Substitutions in an antibody Fv against D-alanine--poly(phosphoribitol) ligase subunit 2

The target, D-alanine--poly(phosphoribitol) ligase subunit 2 from Alphaproteobacteria, had this sequence: MTNYVQWLKGWFAERAPEIKLAPEENFFEQGAIDSFGVIELIEEIEENYSIRFSNEDFQDRRFSSIKGLGELLAEKSQP

The starting Fv, numbered sequentially along each chain, was: VH: EVQLVESGGGLVQPGGSLRLSCAASGYNFLIYHANWVRQAPGKGLEWMGWIFTFLDETIYADSVKGRFTFSLDTSKSTAYLQMNSLRAEDTAVYYCARLRSGGLFGYWGQGTLVTVSS VL: DIQMTQSPSSLSASVGDRVTITCKASQNNNTSRAWYQQKPGKAPKALIYSTSNRASGVPYRFSGSGSGTDFTLTISSLQPEDFATYYCQQHDGYLFTFGQGTKVEIK

Predicted structure:
Amino acid sequence: MTNYVQWLKGWFAERAPEIKLAPEENFFEQGAIDSFGVIELIEEIEENYSIRFSNEDFQDRRFSSIKGLGELLAEKSQP
Amino acid sequence: EVQLVESGGGLVQPGGSLRLSCAASGYNFLIYHANWVRQAPGKGLEWMGWIFTFLDETIYADSVKGRFTFSLDTSKSTAYLQMNSLRAEDTAVYYCARLRSGGLFGYWGQGTLVTVSS
Amino acid sequence: DIQMTQSPSSLSASVGDRVTITCKASQNNNTSRAWYQQKPGKAPKALIYSTSNRASGVPYRFSGSGSGTDFTLTISSLQPEDFATYYCQQHDGYLFTFGQGTKVEIK
Repeated sequence: MTNYVQWLKGWFAERAPEIKLAPEENFFEQGAIDSFGVIELIEEIEENYSIRFSNEDFQDRRFSSIKGLGELLAEKSQP
Repeated sequence: EVQLVESGGGLVQPGGSLRLSCAASGYNFLIYHANWVRQAPGKGLEWMGWIFTFLDETIYADSVKGRFTFSLDTSKSTAYLQMNSLRAEDTAVYYCARLRSGGLFGYWGQGTLVTVSS
Repeated sequence: DIQMTQSPSSLSASVGDRVTITCKASQNNNTSRAWYQQKPGKAPKALIYSTSNRASGVPYRFSGSGSGTDFTLTISSLQPEDFATYYCQQHDGYLFTFGQGTKVEIK
């Protein structure tokens, strides 16, 4: 059972250790990630979990938080 | 497969305007982070800037600030470069390119030639 | 602004030669380098990212290395199809800069 939230917490802790990021906080507004980081995050997720993001996913308000993105990834990984 | 195709190049007089298009096809989230790179005849590559509509970010190189505008139409998977107040030194092949991880321009179009001459 | 100078500006070499191209930055900004190959009349093609990683489909004879201000692209055994101009590239999280290019000609 994949724990996307735990993986995401680790990802942000490694790349933005100075930012205390709660799972429900918007990580763009908190400055925890920039446009280059978004490319890295998306490519790592798609490669590691064989998930494909659509344009609708990037417009989903859940995309922008660790908790929300974890839920979105869990939905996309179901058969 | 990802493909980028530039169009809209041609001959224009100094002071004129021209709009270039970069049509993308394939799985194409990365087209929101579109880069323009130009190359004057016989010269090296010059990065012109990028647009990333998802975060509402646009960065222009100093050489083109104020004269050039980037835009995207995501419904058509197309990036646009509006060029105004063109000068002879703007003569170049114009490429669109998409970023990948590591700051790599992983996908390039074939380029479109813009010639600014009287 | 970071300036990048490639050396040499051009070179002639024989098939089978080891070719080394250097890219020297005016200051260290703790960033990696990408390398591109461009053949006449064609768009650039990605070769190396993150200093030493080959892009997909790039032959093993291409390798990258370096740190700080000094980075290299090496072609271990030059092939006829390697006639091209090579560019290094960096970014500081904001602006992108290319080196001026190195033209490789086959003798």

All structures and effects described here were computed, and none has been confirmed by experiment.

The heavy-chain His33Thr/Arg100Asp variant was predicted to bind far more weakly than the starting design, the initial template. His33 in CDR-H1 had rested against target Ser35 and Ile39, and Arg100 in CDR-H3 had formed a salt bridge with target Glu43. The variant could not be placed reliably, but aspartate would bring like charges together, a plausible contributor to the loss.

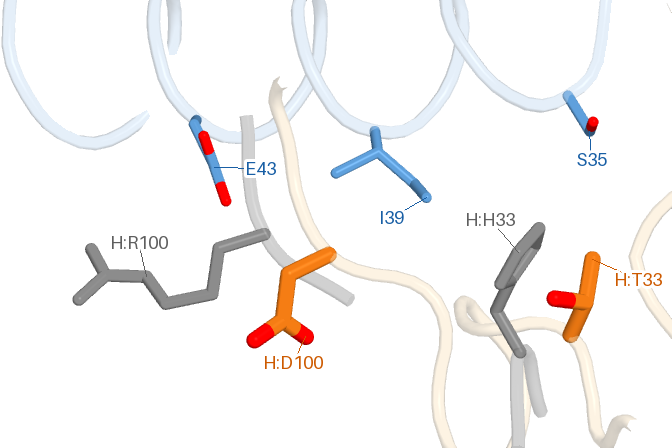
Heavy-chain His33Thr/Arg100Asp near target Ser35, Ile39 and Glu43, with old side chains gray, new ones orange and target residues blue. The close-ups each come from a single predicted structure, whose polar contacts are dashed; the discussion ignores those that don't recur across predictions.

Carrying heavy-chain Leu30Phe/Leu99Gln, the binder formed a much weaker modelled interaction than the template. Leu30 in CDR-H1 had made no consistent contact, whereas Leu99 in CDR-H3 had packed against target Phe36. Polar glutamine may suit that aromatic ring poorly, although no dependable pose emerged and either substitution could have been responsible.

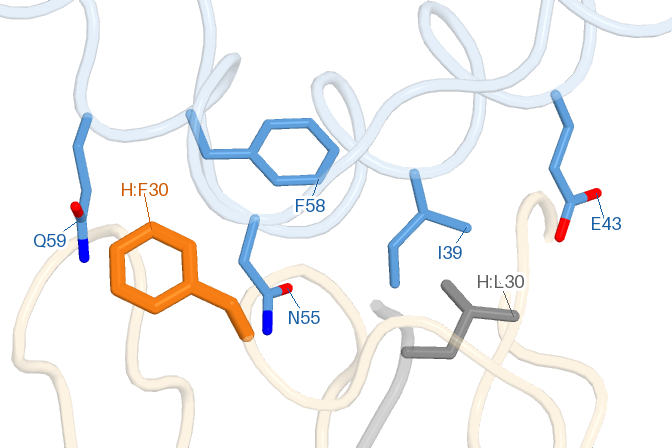
Heavy-chain Leu30Phe, laid onto the template's pose, with target Asn55, Phe58 and Gln59.

Heavy-chain Leu99Gly with light-chain His91Ser was predicted to reduce affinity. Both original residues, in CDR-H3 and CDR-L3 respectively, had lain against target Phe36. The new binding geometry was uncertain, but such small replacements would probably leave the ring less well covered.

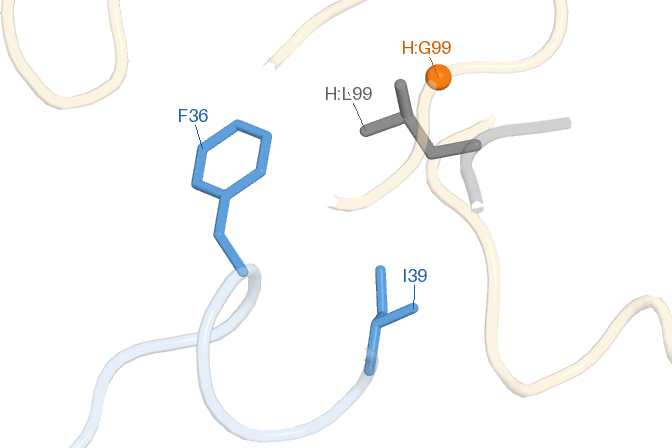
Heavy-chain Leu99Gly with target Phe36 and Ile39.

The interaction of the heavy-chain Phe54Arg/Leu55Ala variant lost a great deal of predicted strength. In CDR-H2, Phe54 had nestled among target Phe28, Phe58 and Phe63, while Leu55 had met target Phe28 and Ser35. No reliable pose was found. Placing a charge in an aromatic cluster while trimming the adjacent side chain probably undermined the hydrophobic packing.

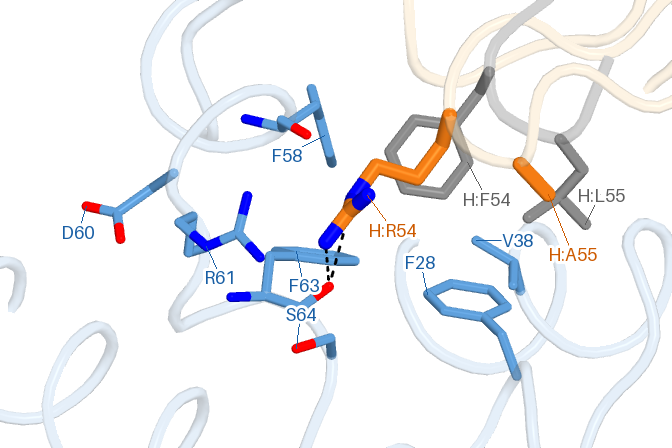
Heavy-chain Phe54Arg/Leu55Ala with target Phe28, Phe58 and Phe63.

With heavy-chain Phe29Leu/Leu55Ile, the computed interaction was weaker than the template's. Phe29 in CDR-H1 had only grazed target Asn55. Isoleucine branches closer to the backbone than leucine and might fit less well against target Phe28 and Ser35, but without a trustworthy pose the cause remained open.

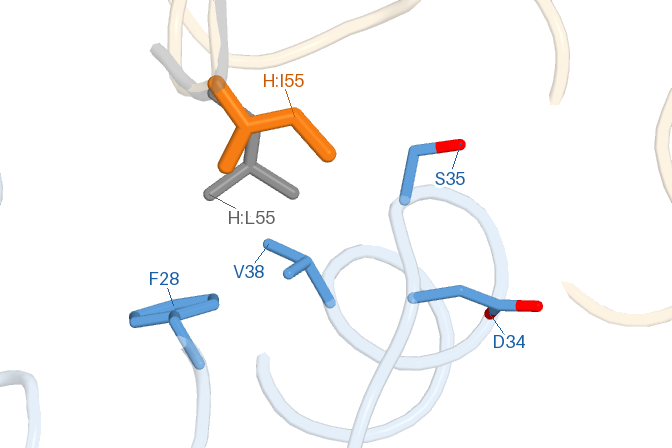
Heavy-chain Leu55Ile with target Phe28, Asp34, Ser35 and Val38.

Heavy-chain Phe52Asn/Ser101Asn was predicted to lower affinity. Phe52 in CDR-H2 had packed against target Ser35 and Val38, and Ser101 in CDR-H3 had hydrogen-bonded to target Glu43, with its backbone taking part. Asparagine could have disturbed either site, and the variant's position was too uncertain to tell which.

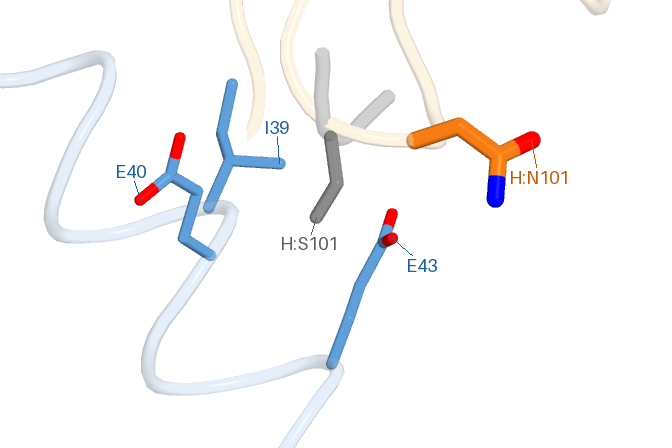
Heavy-chain Ser101Asn, laid onto the template's pose, with target Ile39, Glu40 and Glu43.

The light-chain Gly93Ser variant kept roughly the template's predicted strength. Glycine and serine alike only brushed target Phe36, so this CDR-L3 position apparently had room for a small side chain but little use for it. The substitution was not retained.

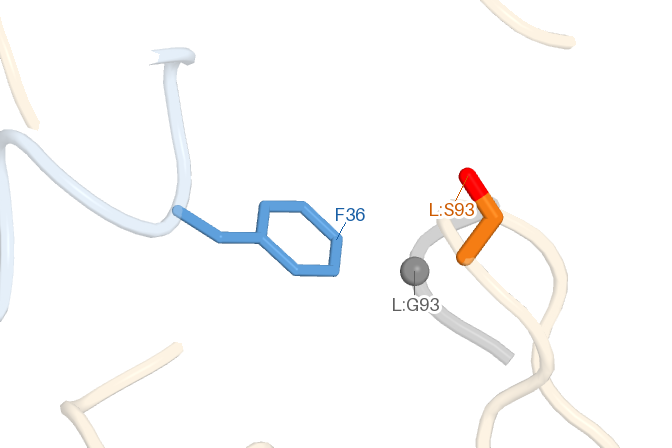
Light-chain Gly93Ser beside target Phe36.

Carrying heavy-chain Phe52Thr, the binder approximately matched the template's modelled interaction. Threonine gave up the packing on target Val38 and scarcely reached Ser35. Meanwhile, heavy-chain Phe54 picked up target Val38, Leu55 met Asp34, and Tyr32 hydrogen-bonded to Glu43, which may have compensated for the missing ring. The starting design remained the template.

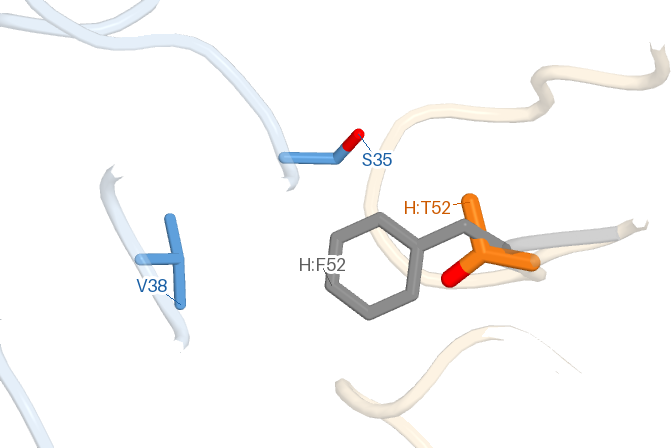
Heavy-chain Phe52Thr with target Ser35 and Val38.

Heavy-chain Asn28Pro/Ser101Lys was predicted to enhance affinity, and this design became the template. In CDR-H1, Asn28 had lacked a stable contact, whereas proline packed against target Ser54 and Phe58. Lys101 kept the backbone hydrogen bond to target Glu43, lay along Glu40 and Glu43, and formed a salt bridge with Glu47. A long, positive side chain seemed well suited to this acidic helix.

Elsewhere in the heavy chain, Arg100 also paired with target Glu47, Tyr32 hydrogen-bonded to Glu43, and the Leu30 backbone bonded to Asn55. With both loops gaining contacts, neither substitution could take sole credit.

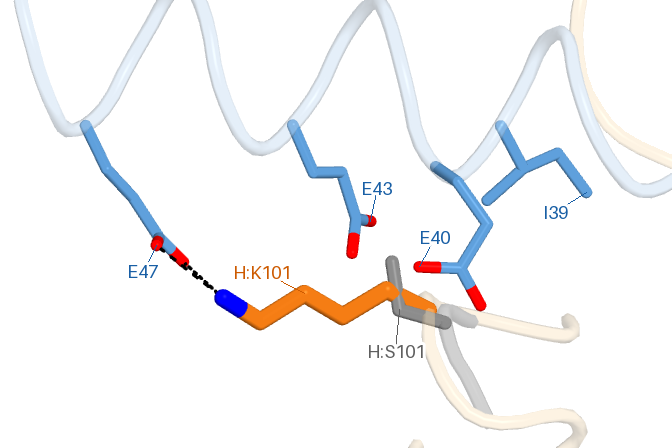
Heavy-chain Ser101Lys with target Glu40, Glu43 and Glu47.

The variant with heavy-chain Lys101Gln and light-chain His91Asn lost predicted strength against the new template. Glutamine preserved the packing and backbone bond, but the salt bridges from heavy-chain positions 100 and 101 to target Glu47 disappeared. Light-chain Asn91 also failed to keep histidine's contact with target Phe36. Lost charge pairing and lost packing may both have mattered.

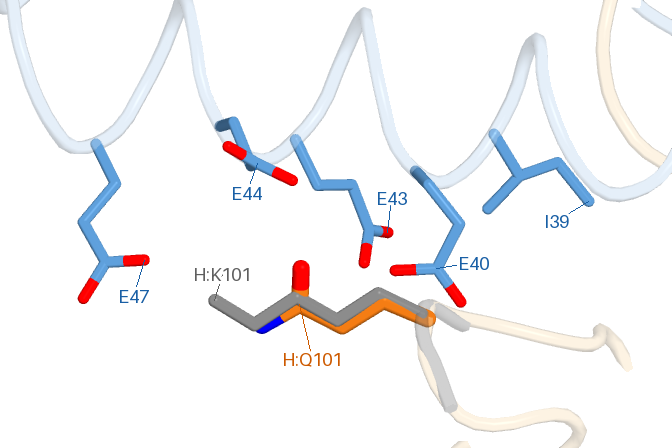
Heavy-chain Lys101Gln with target Glu40, Glu43 and Glu47.

With heavy-chain Leu30Pro/Tyr32Leu, the computed interaction was about as strong as the template's. Proline, which has no backbone amide hydrogen, lost the hydrogen bond to target Asn55 and packed against Ser54, Asn55 and Phe58. Leu32 met target Phe58, replacing tyrosine's contacts with Ile39 and Glu43. Heavy-chain Trp50 and Phe54 gained packing while Pro28 and Ile31 lost some, suggesting an even trade. Neither substitution was kept.

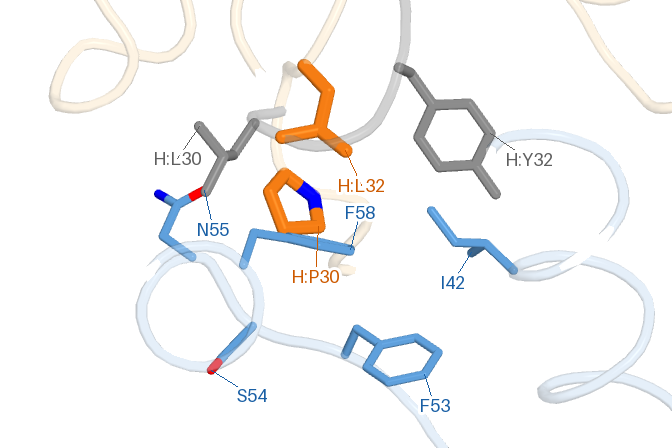
Heavy-chain Leu30Pro/Tyr32Leu with target Ser54, Asn55 and Phe58, the template laid onto the new pose.

Heavy-chain Ile31His/Lys101Gln was predicted to reduce affinity sharply and gave no dependable pose. Ile31 in CDR-H1 had packed against target Ile42 and Phe58, nonpolar partners that may suit histidine less well. Glutamine again removed the charge that had paired with target Glu47. The drop exceeded that of the earlier Lys101Gln design, hinting that Ile31 mattered, though it was never changed alone.

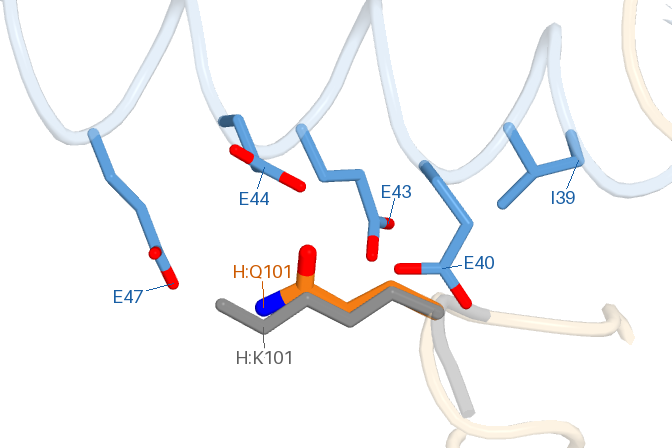
Heavy-chain Lys101Gln near target Glu43 and Glu47.

The heavy-chain Tyr32Gly/Arg98Asn variant held about the same predicted strength as the template. Tyr32 had contacted target Ile39 and Glu43, and Arg98 in CDR-H3 had formed a salt bridge with Glu43. Neither replacement made a lasting contact. The binder shifted, loosening its hold on target Asn55 and Phe58 and bringing heavy-chain Tyr27 against target Glu46 and Arg52. This new footing may have offset the losses, and the template was unchanged.

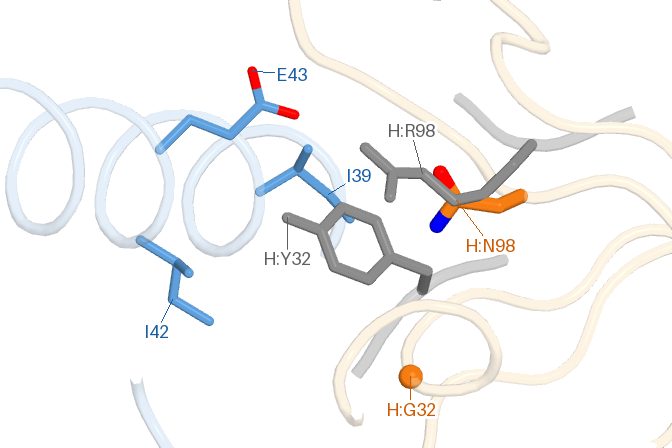
Heavy-chain Tyr32Gly/Arg98Asn with target Ile39, Ile42 and Glu43.

Carrying heavy-chain Leu55Phe/Gly103Ala, the binder formed a stronger modelled interaction and became the template. Phe55 kept leucine's contacts with target Phe28 and Ser35 and extended to Asp34, while position 103 in CDR-H3 stayed only marginally in touch with target Glu40. The gain came despite heavy-chain His33 leaving target Ile39 and Glu57 losing its hydrogen bond to Ser35. The broader ring offered the more visible explanation, but alanine might also have steadied its loop.

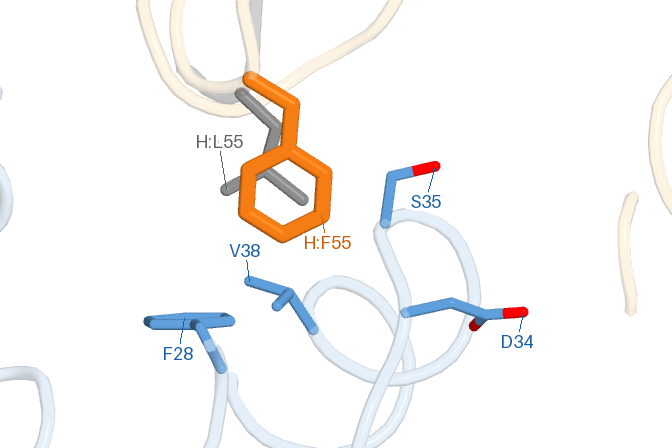
Heavy-chain Leu55Phe with target Phe28, Asp34 and Ser35.

Heavy-chain Phe52Val was predicted to enhance affinity further and was carried forward. Phe52 had rested on target Ser35, whereas valine made no regular contact. Heavy-chain Phe55 now reached target Val38 and Leu30 reached Phe58, although Ile31 left Ile42. Removing bulk may have let the neighbors settle closer. The similarly sized threonine had been neutral in a template that still had Leu55, so the benefit could depend on those surroundings or on valine's nonpolar character.

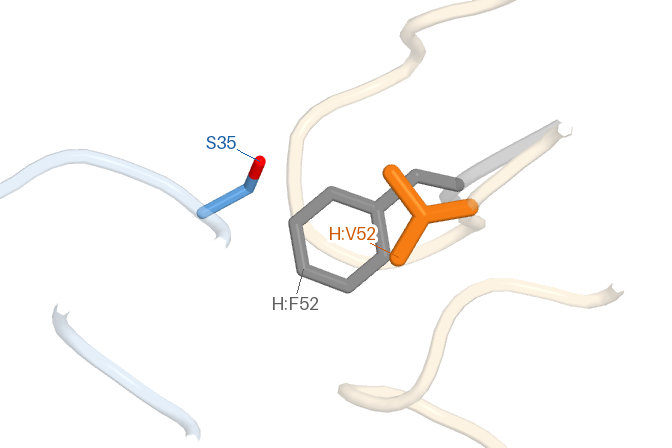
Heavy-chain Phe52Val near target Ser35.

The best design overall thus combined heavy-chain Asn28Pro/Phe52Val/Leu55Phe/Ser101Lys/Gly103Ala with the original light chain. It had a confidently modelled interface and was predicted to bind far more strongly than the start. Its sequence was: VH: EVQLVESGGGLVQPGGSLRLSCAASGYPFLIYHANWVRQAPGKGLEWMGWIVTFFDETIYADSVKGRFTFSLDTSKSTAYLQMNSLRAEDTAVYYCARLRKGALFGYWGQGTLVTVSS VL: DIQMTQSPSSLSASVGDRVTITCKASQNNNTSRAWYQQKPGKAPKALIYSTSNRASGVPYRFSGSGSGTDFTLTISSLQPEDFATYYCQQHDGYLFTFGQGTKVEIK

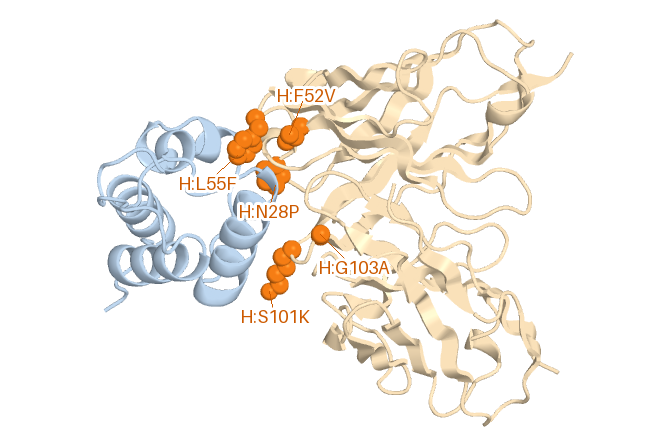
The final complex, with the target pale blue, the binder pale orange and side chains that differ from the start as orange spheres.

Against this target, the predictions favored aromatic residues at heavy-chain 54 and 55, covering target Phe28, Val38, Phe58 and Phe63, alongside a small nonpolar residue at 52. Heavy-chain Pro28, Leu30 and Ile31 added nonpolar packing around target Phe58, with CDR-H1 backbone bonds to target Asn55. Target Phe36 was best enclosed by sizeable side chains: heavy-chain His33, Trp50 and Leu99, and light-chain His91 and Phe96. The acidic helix bearing target Glu40, Glu43 and Glu47 favored long, positive residues, particularly heavy-chain Arg100 and Lys101.

Heavy-chain 30, 32 and 98 and light-chain 93 tolerated some change without predicted gain. The changes to avoid, all inferred from paired substitutions, were removing or reversing the positive charge at heavy-chain 100 and 101, putting charged or polar residues at heavy-chain 31 and 54, and making the side chains around target Phe36 smaller or more polar.